# Designing a minibinder against AlkB homolog 6

The target is AlkB homolog 6 from Cypriniformes.

Target sequence: MLLCTYITCQQCCIHTALCLFCKVYRAPKPKWTQLSGRRLQNWGGLPNPKGMLAEKLPDWLLKYTEKISALGTFAGKTANHVLVNEYKPGEGIMPHEDGPLYHPTVTTLSLGSHTLLDFYKPVCQTQSETPQTEESRYMLSLLVQRRSLLILQDDMYKFYLHGIHGVCEDILSEHVVDLSSTGAQVGNKLPRGTRVSLTIRHVPKVIWTNLLLGKK

Starting binder: GLRDIAKEFAIGSIEIFAKEEGSPRPPSREEVEDFVRNFLQQFFAILGIQLDDDILELIEEIVEEVMDKYFS

The predicted pose of the binder on its target:
Amino acid sequence: MLLCTYITCQQCCIHTALCLFCKVYRAPKPKWTQLSGRRLQNWGGLPNPKGMLAEKLPDWLLKYTEKISALGTFAGKTANHVLVNEYKPGEGIMPHEDGPLYHPTVTTLSLGSHTLLDFYKPVCQTQSETPQTEESRYMLSLLVQRRSLLILQDDMYKFYLHGIHGVCEDILSEHVVDLSSTGAQVGNKLPRGTRVSLTIRHVPKVIWTNLLLGKK
Amino acid sequence: GLRDIAKEFAIGSIEIFAKEEGSPRPPSREEVEDFVRNFLQQFFAILGIQLDDDILELIEEIVEEVMDKYFS
Repeated sequence: MLLCTYITCQQCCIHTALCLFCKVYRAPKPKWTQLSGRRLQNWGGLPNPKGMLAEKLPDWLLKYTEKISALGTFAGKTANHVLVNEYKPGEGIMPHEDGPLYHPTVTTLSLGSHTLLDFYKPVCQTQSETPQTEESRYMLSLLVQRRSLLILQDDMYKFYLHGIHGVCEDILSEHVVDLSSTGAQVGNKLPRGTRVSLTIRHVPKVIWTNLLLGKK
Repeated sequence: GLRDIAKEFAIGSIEIFAKEEGSPRPPSREEVEDFVRNFLQQFFAILGIQLDDDILELIEEIVEEVMDKYFS
């Protein structure tokens, strides 16, 4: 919590969250892509290390990207990309960083269910008195509730890795920070439901169709 | 040309989304194939190119090329 911003349901009322959840599931079939045991939707364009081939966000996403951008999260720029992830109970994602394509702030709007987001130190290739295992690099966890907005900036984006264990139930430990603000307690067991996350980012390198097709 | 640009973008997009896996195991062959096919349909649609039979055939040719390169 010291290194990130977490905003709860006052920014996303039940009516709005339900409408957004419904819009995600009404997406056309080609928009869903199955990858590594989960499915995702890519909005705002087609990312590539050389830049993003831009496509206009639909209005139902644009109002959220504009609201989040108005918080100053992207240093005065407007988010232009949304990645939707669906996580069923037992699904997760290995520790990772989001990488250099994006402005170094990531925002995640969570719908449908909570999850437990784990943070890790990066693998250090110098000086370690102990072997560097995933467990030894573990720092802390955040309880990410449904209808919340998580903002990861600076070192939390650039250096530290984040992941979600592939479990069906979360058992809250003392390593879960700021539990008092959530109403949950150490030792609580929280069964997972299906979680839909909207990862909202800004891609600075945008490629428009007229430039890509150029001399043709 | 456009064909080479489409291949490059498809491979690059796989690289971006595969990092969210965090696993030493890459996505399955079927997952990558479906991803690339869906990617190329969106790619041509964004460029304003209709997905007629000729373009759909081109997409399948590009899918095969990307699969060969990605899994080589």

All structures and binding effects described here are computed predictions, not measurements.

## The connecting loop and its flanking helices

Round 1 tries Gly22→Pro in the binder's loop. Taken on its own, this replacement is predicted to favor binding. Glycine only grazes target Met94, whereas proline rests against target Ile93, Met94 and His96 and forms a backbone-to-backbone hydrogen bond with Met94. The ring may add surface and stiffen the loop, though neighboring contacts also shift, so the cause is uncertain. Pro22 becomes part of the current lead.

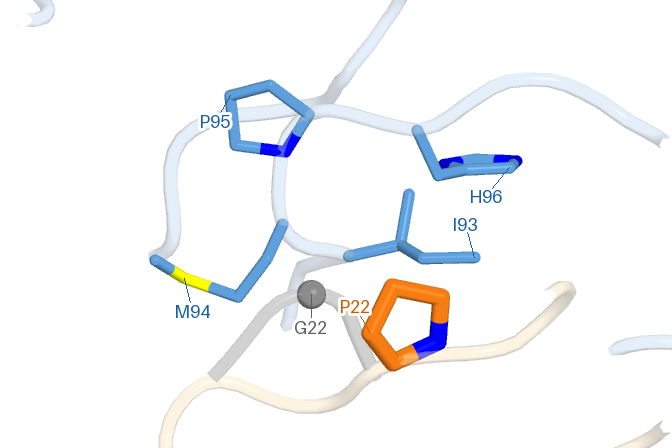
Gly22→Pro, with the old residue in gray, the new one in orange and target Ile93, Met94, Pro95 and His96 in blue. Dashes in these pictures mark polar contacts in a single prediction; a bond that most other predictions lack is treated as absent in the text.

Round 2 tries Phe9→Ser in the binder's helix 1. Modelling against the target places it below the current lead. Serine keeps the backbone hydrogen bond to target Asn48 but gives up the ring's packing against target Asn48, Ile207 and Leu212. A small polar side chain probably cannot cover this largely nonpolar patch.

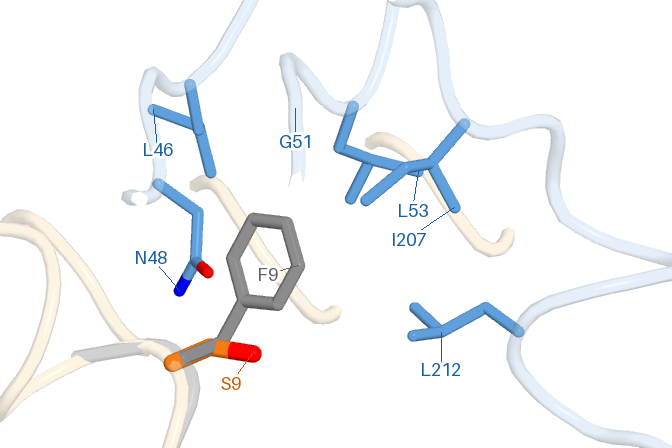
Phe9→Ser, with target Asn48, Leu53, Ile207 and Leu212.

Round 3 makes Ile46→Val in the binder's helix 2, leaving an expected binding strength about equal to the current lead's. Valine, one carbon shorter, still meets target Leu53 and Glu55 but no longer reaches target Leu46. A smaller branched hydrophobic residue seems sufficient, though the current lead keeps isoleucine.

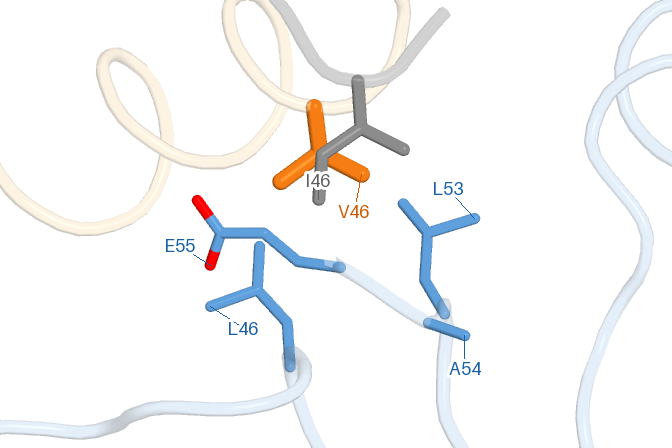
Ile46→Val, with target Leu46, Leu53, Ala54 and Glu55.

Round 4 tests Glu8→Asp in helix 1. This variant's predicted engagement with the target remains about steady. Although binder Glu8 forms a salt bridge with target Lys50 in the starting model, in this comparison either acid merely brushes target Asn48. Shortening it apparently costs little, and Glu8 stays.

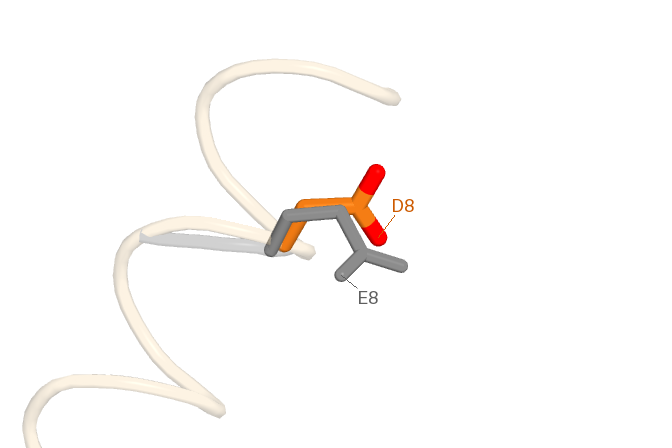
Glu8→Asp, with no target residue near enough to be drawn.

## The middle of helix 2

Round 5 tries Phe39→Tyr, which by itself appears to favor binding in the model. Both rings lie against target Leu46, so their own contacts do not explain the gain. Nearby, binder Asn38 and Gln42 pick up hydrogen bonds to target Thr33, and Gln42 also bonds to the backbone of target Pro30, while binder Glu21 and Glu31 lose some packing. The benefit may be indirect. Tyr39 is carried forward.

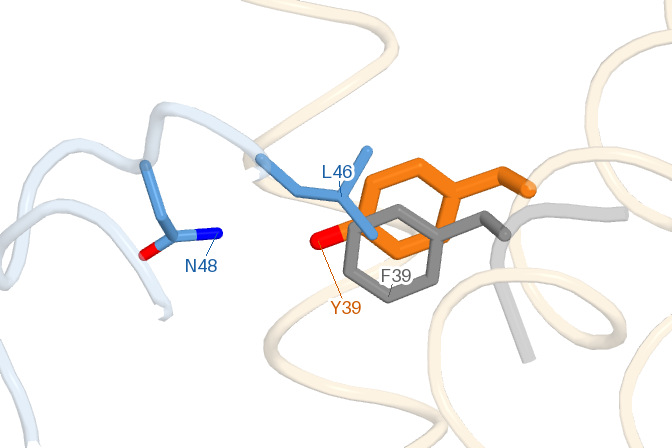
Phe39→Tyr, beside target Leu46 and Asn48.

Round 6 changes its neighbor, Asn38→Glu, and the prediction places it far below the current lead. Asparagine hydrogen-bonds to target Thr33 and to the backbone of target Pro30 and Trp32. Glutamate keeps only the Thr33 bond, and binder Gln42 loses its bonds to target Pro30 and Thr33. An amide can donate hydrogen bonds to backbone carbonyls while a carboxylate cannot, which plausibly explains why the network unravels.

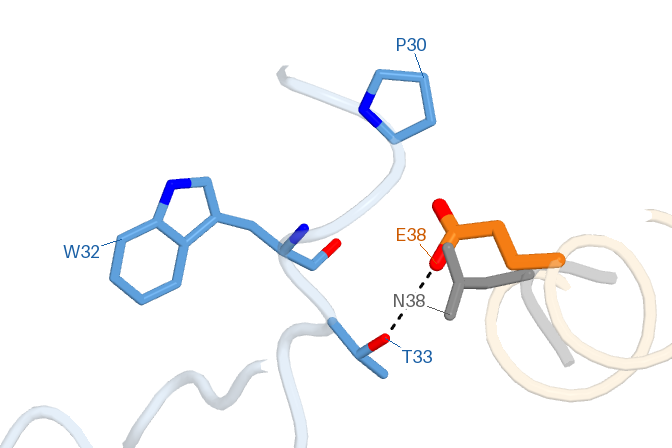
Asn38→Glu, facing target Pro30, Trp32 and Thr33.

## Helix 1 and the loop

Round 7 restores the starting residue with Pro22→Gly, leaving a binder predicted to be about as good as the current lead. Packing against target Ile93, Met94 and His96 disappears, but the backbone hydrogen bond with Met94 survives. That bond, which glycine lacks in the starting design, may matter more than the ring itself. The current lead retains Pro22.

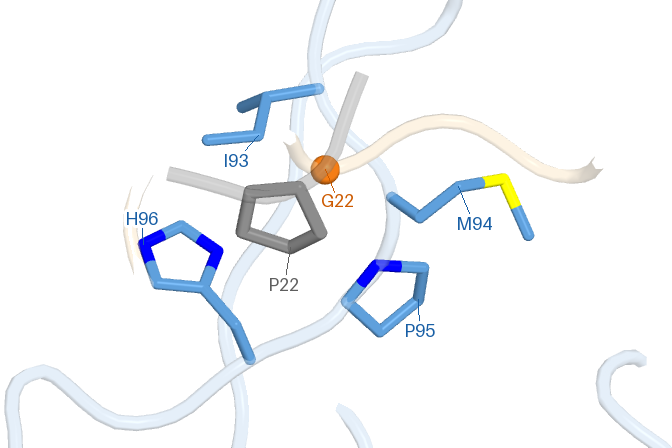
Pro22→Gly, with target Ile93, Met94, Pro95 and His96.

Round 8 tests Phe9→Arg in helix 1, and the variant's modelled engagement with the target fades. Arginine keeps the contacts with target Asn48 and Leu212 and adds a hydrogen bond to the backbone of target Gly51, but loses target Ile207. Binder Gln42 also loses hydrogen bonds. Together with serine, this suggests that the site prefers a nonpolar ring, for which length and an extra polar bond are no substitute.

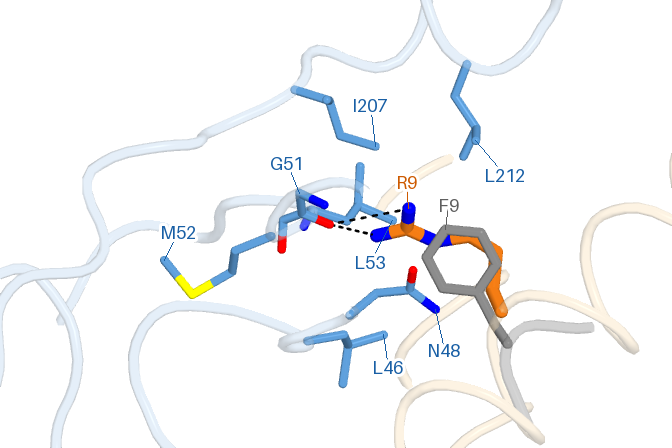
Phe9→Arg, with target Asn48, Gly51, Ile207 and Leu212.

Round 9 tries Glu15→Tyr, also in helix 1. Taken alone, it is computed to favor binding. Glutamate has no lasting contact with the target, while tyrosine settles against target Pro49 and Leu101. Aromatic rings pack well on proline and leucine, so the gain probably comes from covering unused nonpolar surface without giving anything up. Tyr15 joins the current lead.

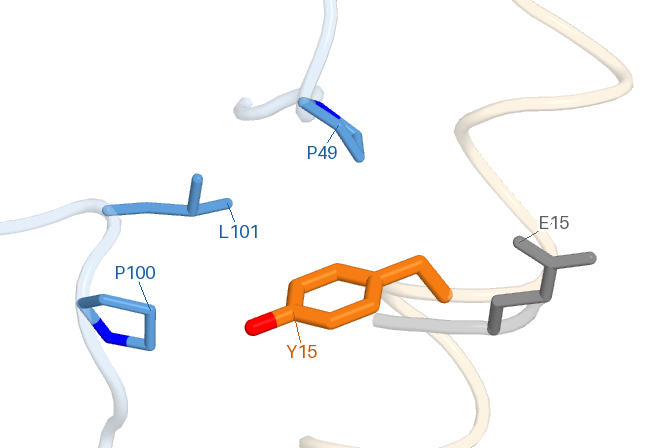
Glu15→Tyr, beside target Pro49, Pro100 and Leu101.

Round 10 makes Pro24→Asn in the loop, which modelling puts roughly level with the current lead. Proline leans on target Met94, and asparagine hardly reaches it. That contact seems to contribute little, and Pro24 stays.

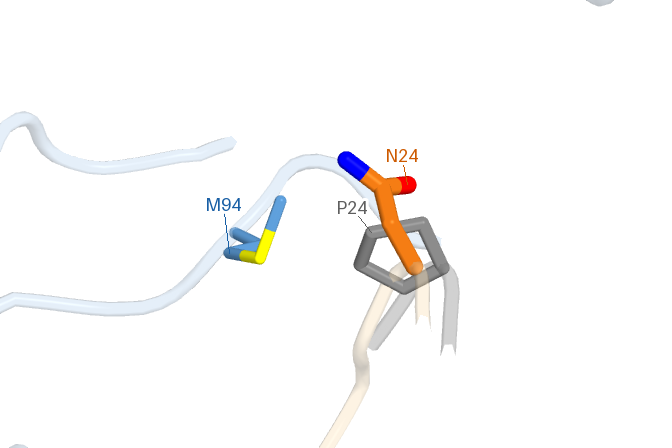
Pro24→Asn, near target Met94.

Round 11 tries Glu21→Phe in the loop, leaving the design a weaker predicted binder. Glutamate hydrogen-bonds to both the side chain and backbone of target Ser36. Phenylalanine trades these bonds for packing against target Leu35, Leu40 and Leu83. Next door, binder Glu20 loses its salt bridge and backbone hydrogen bond to target Arg38 and meets target Tyr102 instead. The new hydrophobic contact apparently does not repay the lost polar ones.

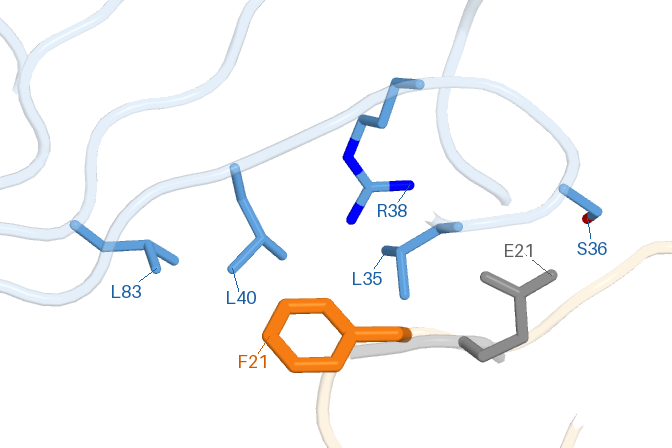
Glu21→Phe, with target Leu35, Ser36, Arg38, Leu40 and Leu83.

Round 12 puts Gly12→Pro into helix 1, and predicted engagement with the target fades sharply. Glycine sits just within reach of target Asn48 and Pro49. Proline presses on target Pro49, while binder Tyr15 loses its hold on both Pro49 and Leu101. Proline lacks the backbone NH that a helix relies on, so it probably distorts the helix and may also crowd this close approach.

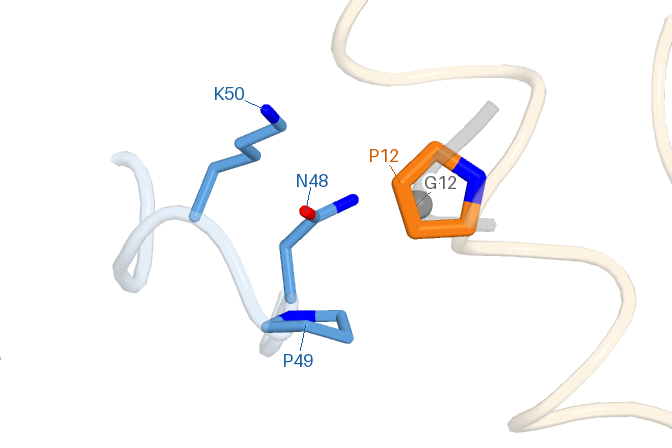
Gly12→Pro, facing target Asn48, Pro49 and Lys50.

Round 13 tries Glu20→Tyr at the end of helix 1. On its own, it appears about binding-neutral in the model. The salt bridge with target Arg38 goes, but the backbone hydrogen bond to Arg38 and the contact with target Leu40 remain. Tyrosine adds packing on target Leu35 and Leu83 and a hydrogen bond to target Asn42. Gains and losses may cancel, and Glu20 is kept.

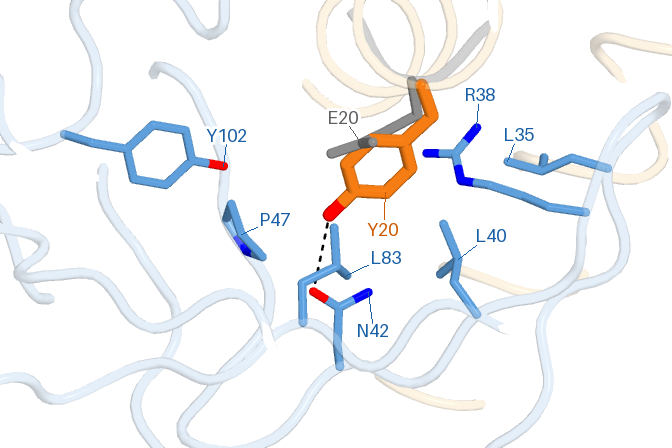
Glu20→Tyr, with target Leu35, Arg38, Leu40, Asn42 and Leu83.

## The aromatic face of helix 2 and the end of helix 1

Round 14 makes Tyr39→Ile in helix 2, and the prediction ranks it below the current lead. In the current lead's model, Tyr39 now hydrogen-bonds to target Asn48 and the backbone of target Pro47, besides resting on target Leu46. Isoleucine keeps only the Leu46 contact. The binder also shifts on the target, parting binder Tyr15 from target Leu101 and binder Lys19 from target Glu97. Tyrosine's bonds may therefore help to position the whole binder.

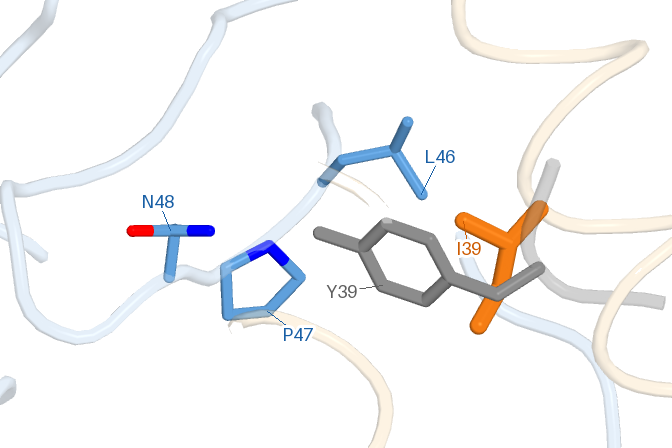
Tyr39→Ile, beside target Leu46, Pro47 and Asn48.

Round 15 tests Glu20→Met in helix 1, which is expected to leave an about equally good binder. Methionine gives up the salt bridge, preserves the backbone hydrogen bond to target Arg38 and touches target Leu83 as well as Leu40. Glutamate, tyrosine and methionine all share that backbone bond and the Leu40 contact, which may explain the position's tolerance. Glu20 again stays.

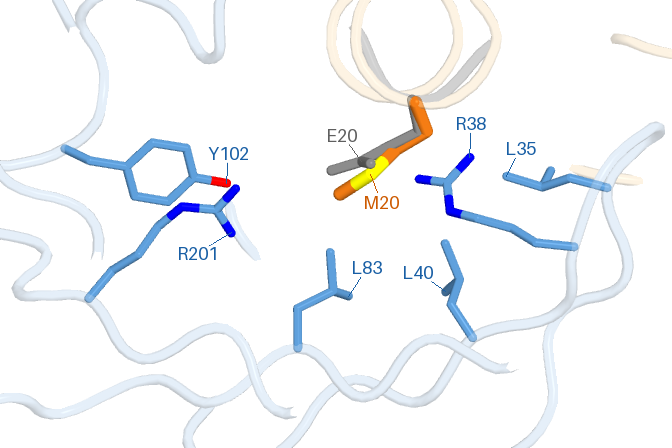
Glu20→Met, with target Leu35, Arg38, Leu40 and Leu83.

Round 16 tries Phe43→Tyr in helix 2, and the variant's computed engagement with the target weakens. Either ring contacts target Leu53, so local contacts do not explain the drop. Elsewhere, binder Phe9 moves from target Leu53 to Ile207, binder Tyr15 leaves target Leu101, and binder Lys19 loses its salt bridge with target Glu97. Perhaps a hydroxyl with no partner on the target unsettles the nonpolar packing.

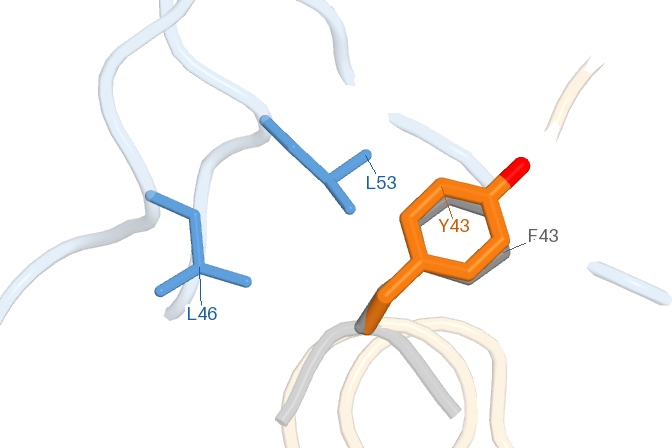
Phe43→Tyr, beside target Leu46 and Leu53.

Round 17 makes Tyr39→Phe in helix 2. In isolation, this replacement is predicted to disfavor binding. The ring still lies on target Leu46, but the hydrogen bonds to target Pro47 and Asn48 vanish, and binder Tyr15 and Lys19 again lose target Leu101 and Glu97, respectively. Only the hydroxyl is removed, which points to that group as the source of tyrosine's advantage. Tyr39 stays.

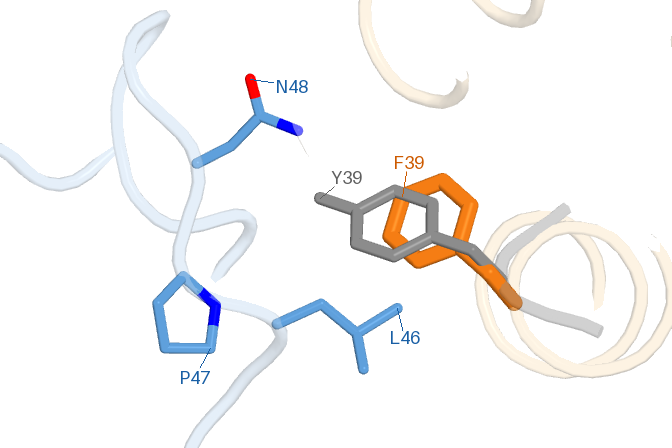
Tyr39→Phe, with target Leu46, Pro47 and Asn48.

## The whole interface

The best design carries Glu15→Tyr, Gly22→Pro and Phe39→Tyr. It ranks far above the starting design in the predictions, and its interface is modelled with confidence.

Final binder: GLRDIAKEFAIGSIYIFAKEEPSPRPPSREEVEDFVRNYLQQFFAILGIQLDDDILELIEEIVEEVMDKYFS

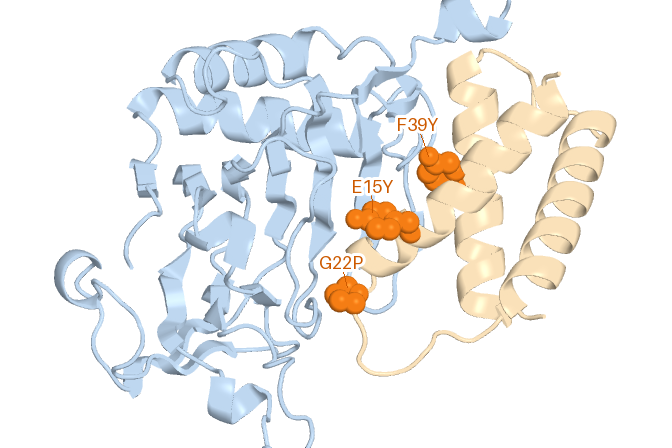
The final complex, with the target in pale blue, the binder in pale orange and the side chains that differ from the start as orange spheres.

The predictions favor a binder that surrounds the target stretch from Leu46 to Leu53 with aromatic side chains, each suited to its spot. Binder position 15 benefits from a ring that covers target Pro49 and Leu101. Position 39 prefers tyrosine, whose hydroxyl can reach target Pro47 and Asn48, while positions 9 and 43 do best with phenylalanine among the residues tried. Binder position 46 accepts isoleucine or valine.

They also favor specific polar contacts: binder Asn38 against target Thr33 and the adjacent backbone, and binder Glu21 against target Ser36. Binder position 22 takes proline or, apparently provided the backbone bond to target Met94 holds, glycine. Positions 8, 20 and 24 tolerate the replacements tried.

On the binder, the predictions argue against serine or arginine at 9, proline at 12, phenylalanine at 21, glutamate at 38, losing the hydroxyl at 39 and adding one at 43. The largest modelled losses come from placing proline at 12, inside helix 1, and exchanging the amide at 38 for a longer acid.